# Designing a nanobody against a PAS domain-containing protein

The target is a PAS domain-containing protein from the Patescibacteria group.

Target sequence: MAEDTHHEHLIKELTQLLEPVLTGSPQAVYLYLDDTHKACNQKFADLIGYTSPEEWVANENPIDDVDEEDQERTVKAYMNASTNLKASEEKINLVKKDGEKISVEVIFVPLSYRNEIFVLHFIERR

Starting nanobody (both chains are numbered sequentially): QVQLVESGGGLVQAGGSLRLSCAASGNISSIIRMGWYRQTPGSQRELVATILDLDSNYAGNTNYVDSVKGRFTISGDNAKNTVYLQMSSLKPEDTAVYYCNLGQWDRSSRRLYGYWGQGTQVTVSS

Backbone model:
Amino acid sequence: MAEDTHHEHLIKELTQLLEPVLTGSPQAVYLYLDDTHKACNQKFADLIGYTSPEEWVANENPIDDVDEEDQERTVKAYMNASTNLKASEEKINLVKKDGEKISVEVIFVPLSYRNEIFVLHFIERR
Amino acid sequence: QVQLVESGGGLVQAGGSLRLSCAASGNISSIIRMGWYRQTPGSQRELVATILDLDSNYAGNTNYVDSVKGRFTISGDNAKNTVYLQMSSLKPEDTAVYYCNLGQWDRSSRRLYGYWGQGTQVTVSS
């Protein structure tokens, strides 16, 4: 309860701070702390077939948006960013809400905010 | 269920050495990362060292907090699901409880699971 409320405040605060990036980026972008505390721009929601960022945020299993064969590599990139504070790039397939696979390039960028590590993801279709 | 068994802690004089080990057992799937963290009373757990994939053949798959670089070495033994922390040139400020952490990807449930050991005390006397 207290940790969840704390993370809820952090994601809201950081999303507000990053509003220029989320609204101004030509790329799909999402910000991730954990499966229930995340945010994205409309471009990302559109990219994977959701109607809105809120609809995507309500999905508590975002790993399902990654093609099964690429899930382990994606988790490794996330762990490298969140644990080692190292940015990286991966070429993976995403699975849209309708099941269509799309090839993307993802840049994983760690971001420290109030003693928590968030990972910002910039996604471009290949 | 995964269990982590830590060993190698103890009392040592400043300038001395210790080798910590952590063996993982139980339902092992795909280990993404193992690492060592440490904690003193009244502080949050801090990262000491990590190793990705337990595959020690990759240069650069390890990471260290700045205060231990050049003094501590993390290594892994993939066949034994074991990670080691060789601690050299120990200083009184290295005194802490050291915890082993394991992150593994379970392909069947498609979830990342984290596990902690019980901790082993390292005490460095001046």

None of these nanobodies has been made or assayed, so every structure and binding effect here is a prediction.

## 1. W105R

What happens when W105R replaces a tryptophan in the nanobody's CDR3 with arginine?

Result: Predicted binding is reduced. Neither the starting design nor this variant can be placed reliably on the target, so no contacts explain the difference. The starting design remains the current lead.

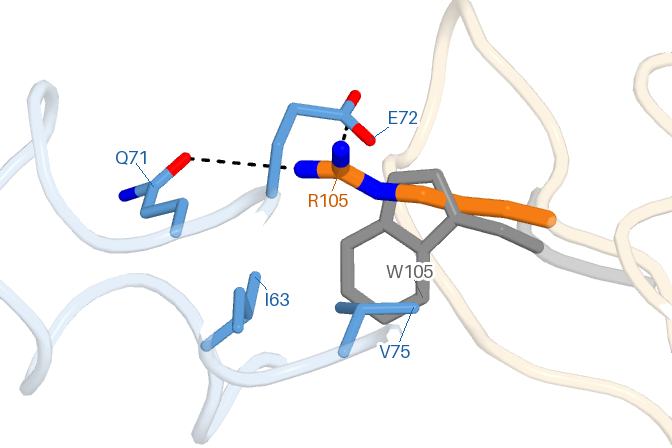
W105R, with the old binder laid onto the new pose, shows the old side chain in gray, the new one in orange, and target I63, Q71, E72 and V75 in blue. In every panel, a dashed line is a polar contact in that particular model; the description keeps to bonds found in a majority of the models.

## 2. L52F+R111K

How does the design respond to L52F+R111K, which puts an aromatic ring in CDR2 and exchanges one positive residue for another in CDR3?

Result: The variant is predicted to bind more tightly, and a well-defined complex emerges. F52 lies against target K76, M79 and N80, while K111 only grazes target N61. The ring may help by covering this helical surface, but the two mutations arrive together and neither can take the credit alone. Both enter the current lead.

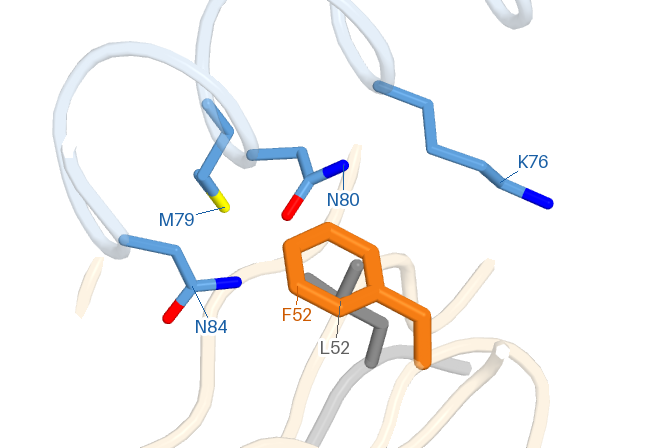
L52F is shown beside target K76, M79, N80 and N84.

## 3. F52G

What if F52G removes that CDR2 side chain altogether?

Result: This is a predicted loss. Glycine has nothing to put against target K76, M79 and N80, and the binding orientation becomes uncertain. Lost packing and a more flexible loop are both plausible causes. The current lead keeps F52.

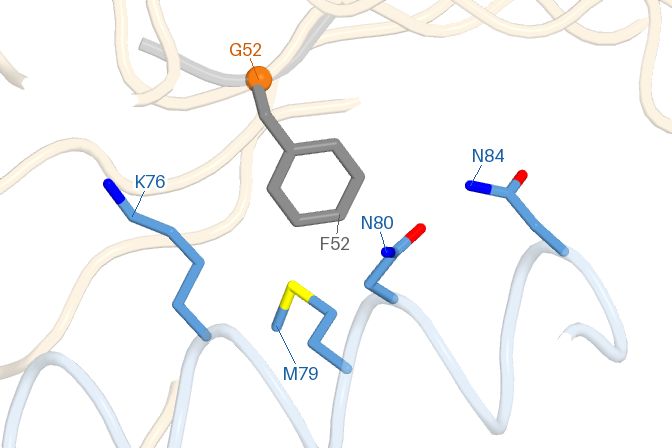
F52G is laid onto the earlier design's pose, with target K76, M79, N80 and N84.

## 4. G103H

What does G103H do by adding a side chain in CDR3?

Result: Predicted binding is improved. Where G103 hardly reaches target M79, H103 rests against it, probably filling space that glycine leaves empty. Elsewhere, nanobody R33 gains packing with target T83, and nanobody D53 forms a salt bridge with target K76. G103H is carried forward.

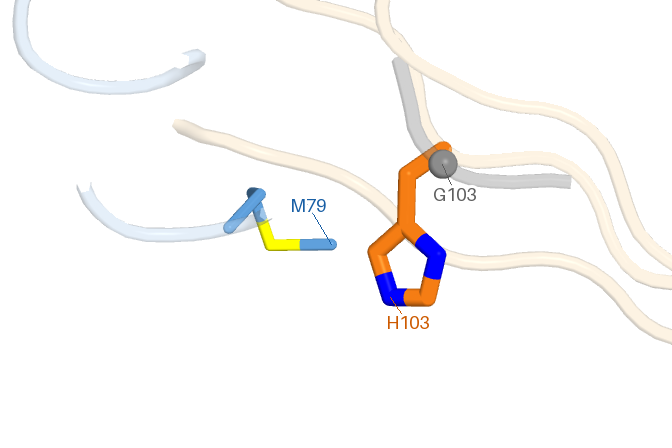
G103H appears next to target M79.

## 5. S30W+L112I

How does S30W+L112I fare, with a bulky ring in CDR1 and an isomer of leucine in CDR3?

Result: The variant is predicted to bind far more weakly and has no dependable placement. In the current lead, S30 hydrogen-bonds to target E72, and L112 covers target V75 and M79. Tryptophan may crowd a small polar site, or isoleucine's branch near the backbone may fit poorly, but the two effects cannot be separated. Neither mutation is kept.

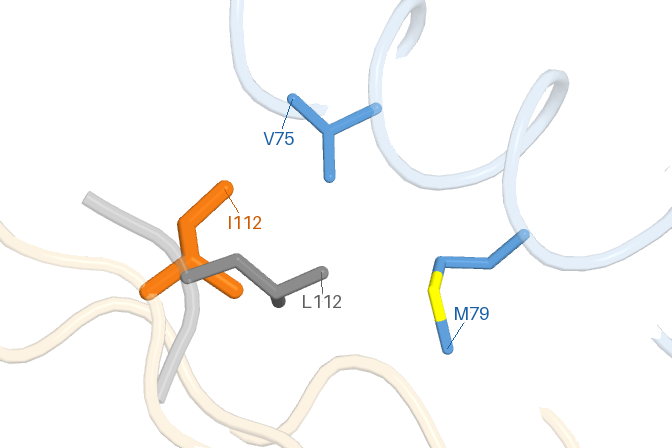
L112I is laid onto the earlier design's pose, with target V75 and M79.

## 6. W105R

What does W105R do now that the current lead has a defined interface?

Result: The predicted loss is large. W105 spreads across target I63, Q71, E72 and V75, whereas the arginine variant finds no clear binding mode. Arginine could in principle pair with target E72, but this patch seems to need a broad, largely nonpolar face more than a complementary charge. W105 stays.

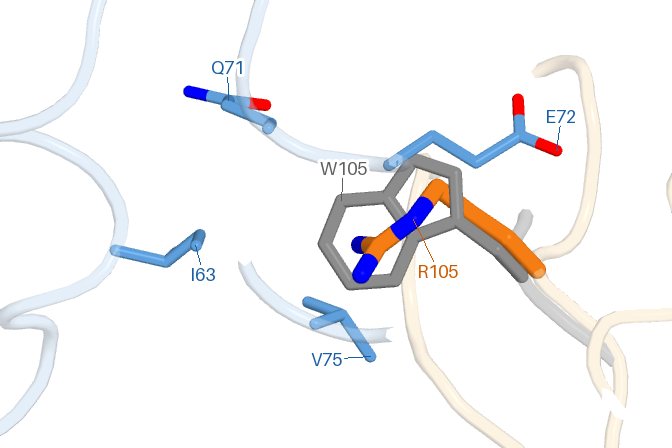
W105R is superimposed on the earlier design's pose, near target I63, Q71, E72 and V75.

## 7. R33Q

What follows when R33Q trades a positive CDR1 side chain for a shorter, neutral amide?

Result: The mutation is computed to be favorable. R33 leans on target M79 and T83 and hydrogen-bonds to T83. Q33 gives up the M79 contact, still touches T83, and directs its hydrogen bond to target N84. An amide can both donate and accept hydrogen bonds, which may make it a good partner for asparagine. R33Q joins the current lead.

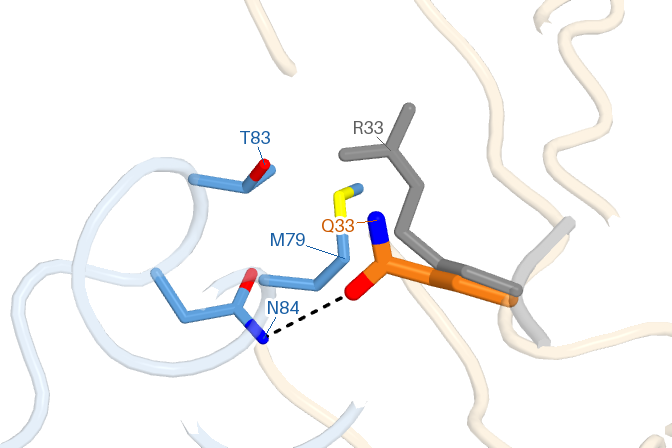
R33Q is shown with target M79, T83 and N84.

## 8. T50L+D53G

What is the effect of T50L+D53G, which takes a hydroxyl and a negative charge out of CDR2?

Result: Predicted binding is reduced. T50's hydrogen bond to target N84 gives way to L50 packing against target T83, and G53 cannot replace the salt bridge to target K76. Nanobody Q33 gains a hydrogen bond to T83, but the framework residues L47 and N63 lose their packing with target T83 and K86, respectively. The new contacts apparently do not repay the losses, and both mutations are dropped.

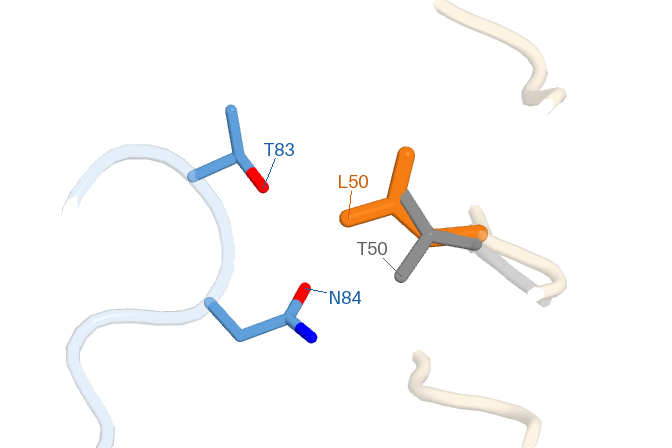
T50L is drawn beside target T83 and N84.

## 9. F52N+W105V

How does F52N+W105V perform, with an amide and a small branched group in place of the nanobody's rings at these positions?

Result: The pair is computed to be strongly unfavorable, and the complex is no longer well defined. It removes the ring that meets target K76, M79 and N80 along with the one that meets target I63, Q71, E72 and V75. The smaller replacements probably cover too little surface, though each one's share is unknown. The current lead stands.

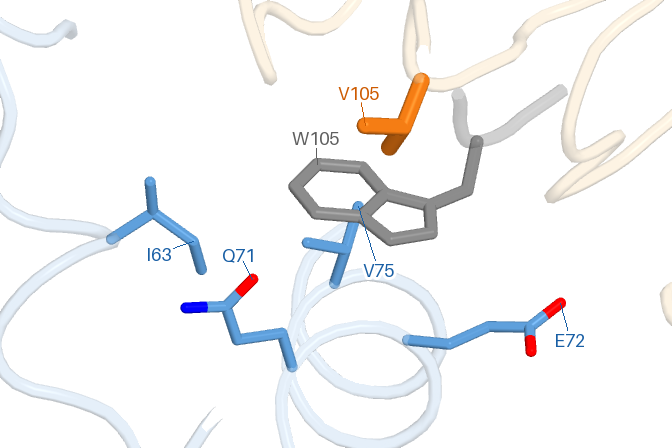
W105V is shown with target I63, Q71, E72 and V75.

## 10. H103L

What happens when H103L offers target M79 an aliphatic neighbor in CDR3?

Result: Predicted binding is greatly reduced. H103 sits against M79, but with leucine the nanobody cannot be positioned with confidence. Leucine is usually a reasonable partner for methionine, so hydrophobicity alone seems insufficient here. Histidine's flat shape or polarity may matter, and H103 is retained.

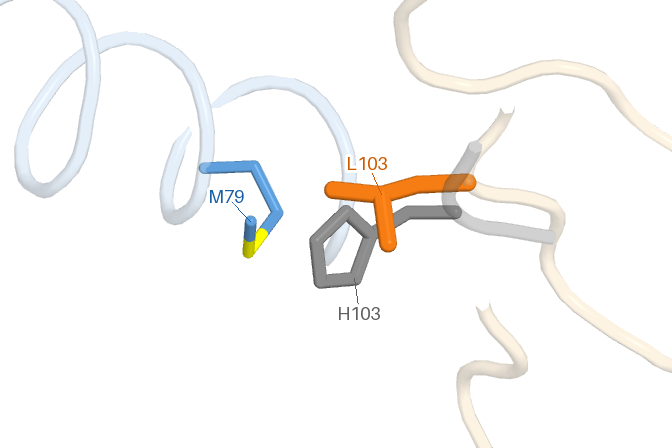
H103L is drawn with target M79.

## 11. T50L

What does T50L do alone, with nanobody D53 left in place?

Result: This variant is predicted to bind more weakly. L50 only brushes target T83 and N84, and the hydrogen bonds from nanobody T50 and Q33 to N84 disappear. The framework again loses the packing of L47 with target T83 and of N63 with target K86. T50L is therefore costly even without D53G, perhaps because a larger nonpolar group disturbs a close-fitting polar network. T50 stays.

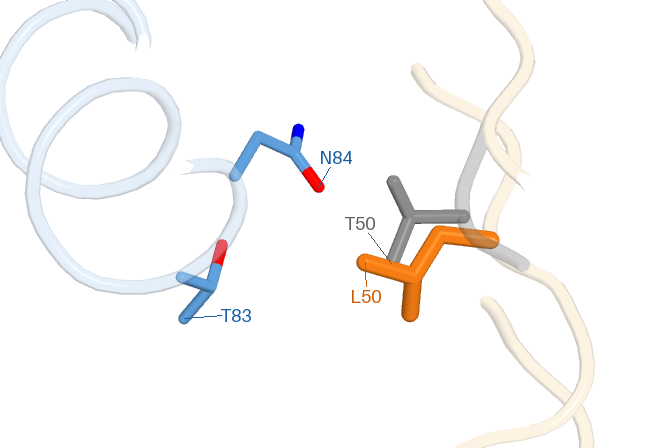
T50L appears with target T83 and N84.

## 12. W105F

How does W105F, with its smaller aromatic ring in CDR3, compare with the current lead?

Result: Predicted binding is essentially unchanged. F105 reaches target I63, Q71, E72 and V75, just as tryptophan does. Nanobody K111 gains a hydrogen bond to target N61, while nanobody I32 and N63 lose packing with target M79 and K86, respectively. Set beside the arginine and valine variants, this suggests that an aromatic face is the useful feature. With no clear gain, the current lead keeps W105.

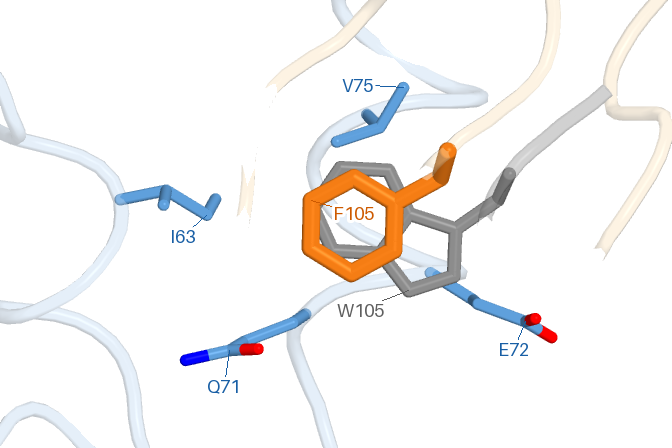
W105F is shown against target I63, Q71, E72 and V75.

## 13. R107T+K111N

What comes of making CDR3 less positive with R107T+K111N?

Result: There is a predicted loss. R107 forms a salt bridge with target E72 and K111 skims target N61, but neither replacement holds a lasting contact. The missing salt bridge is the likelier cause, although neither mutation is tried alone. Both are set aside.

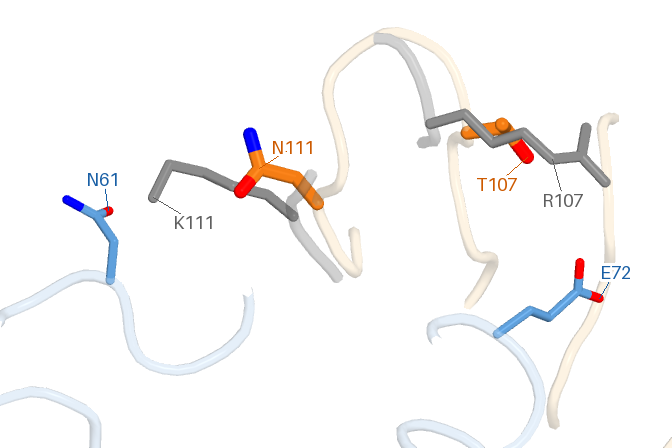
R107T+K111N is drawn with target N61 and E72.

## 14. I32D

What if I32D puts a negative charge at a hydrophobic CDR1 position?

Result: The variant is predicted to bind much more weakly. I32 nestles among target E72, K76 and M79, while D32 makes only glancing contact with M79. Nanobody S30 loses its hydrogen bond to E72, and the bond from nanobody Q33 moves from target N84 to T83. Aspartate is costly to bury and may be repelled by E72, despite the nearby lysine. I32 is kept.

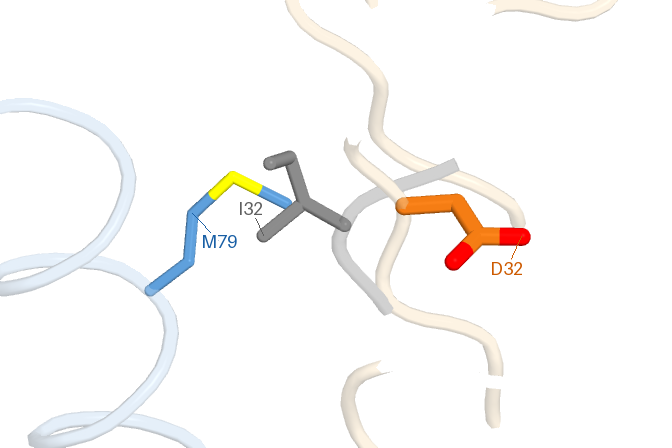
I32D is shown near target M79, with the old binder laid onto the new pose.

## 15. F52L+R110P

How does F52L+R110P fare, restoring the original leucine in CDR2 and placing proline in CDR3?

Result: Predicted binding is improved, although the contacts do not explain why. L52 keeps the packing with target N80 but not with K76 or M79. R110's salt bridge to target D64 is replaced by faint contacts from P110 to target I63, D64 and Q71. Proline might stiffen CDR3 in a useful shape, but the gain belongs to the pair. Both mutations enter the current lead.

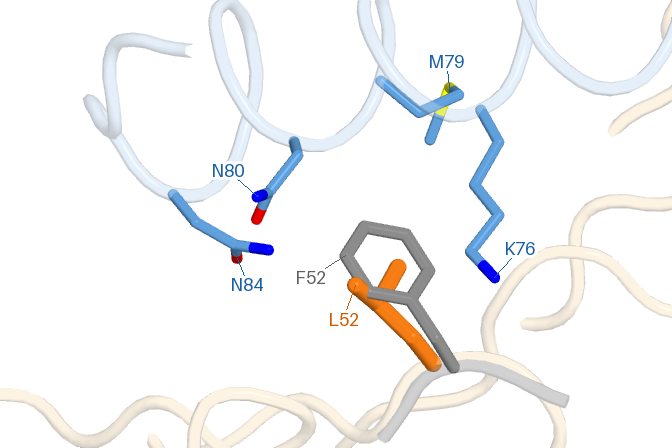
F52L appears beside target K76, M79, N80 and N84.

## 16. S109T

What does S109T do by adding a methyl group in CDR3?

Result: Predicted binding is about the same. Neither serine nor threonine stays in contact with the target, which probably leaves the methyl group little to affect. The current lead retains S109.

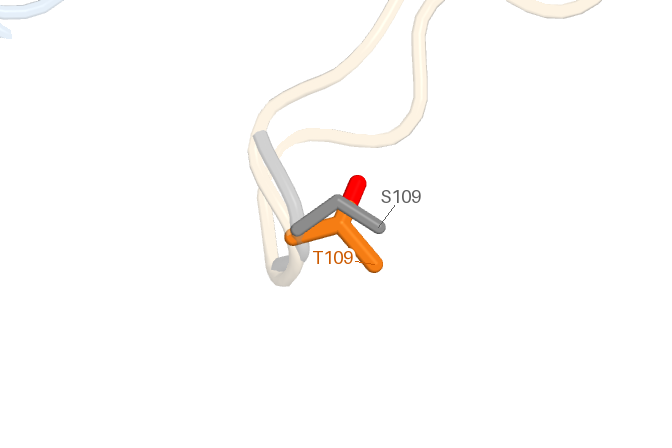
S109T is shown with no target residue close enough to draw.

## The final design and what the target wants

The best design is variant 15, which is predicted to bind far more tightly than the start and has a confidently modelled interface. It carries R33Q+G103H+R110P+R111K, with position 52 back at leucine.

Final sequence: QVQLVESGGGLVQAGGSLRLSCAASGNISSIIQMGWYRQTPGSQRELVATILDLDSNYAGNTNYVDSVKGRFTISGDNAKNTVYLQMSSLKPEDTAVYYCNLHQWDRSSPKLYGYWGQGTQVTVSS

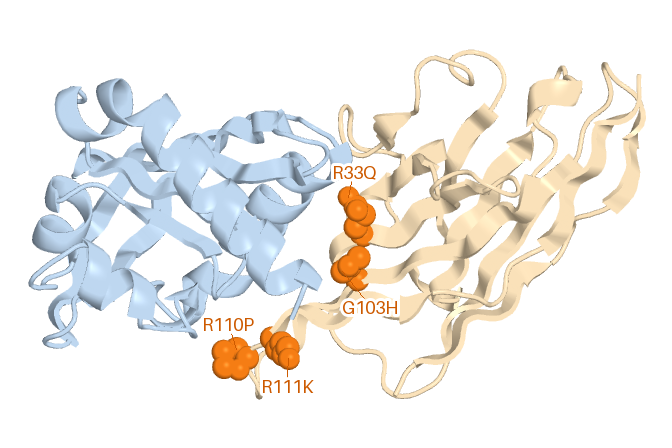
The final complex shows the target in pale blue and the binder in pale orange, with side chains that differ from the start as orange spheres.

The predictions favor a binder that covers the target's helical surface around I63, V75 and M79 with closely fitting side chains. On the nanobody, that means an aromatic ring at 105, histidine at 103, and nonpolar I32 and L112. Position 52 accommodates leucine or phenylalanine beside target N80.

Polar contacts complete the modelled interface. Nanobody Q33, T50 and N63 hydrogen-bond to target N84, nanobody S30 bonds to target E72, and nanobody D53 pairs with target K76. Framework G60 and T62 add backbone hydrogen bonds to target K86. The predictions also favor keeping nanobody R107 and P110, though the evidence for both comes from paired mutations.

They argue against aspartate at nanobody position 32, arginine at 105, leucine at 50 or 103, and glycine at 52. Overall, they favor matching shape and polarity at each position over simply adding charge or hydrophobic bulk.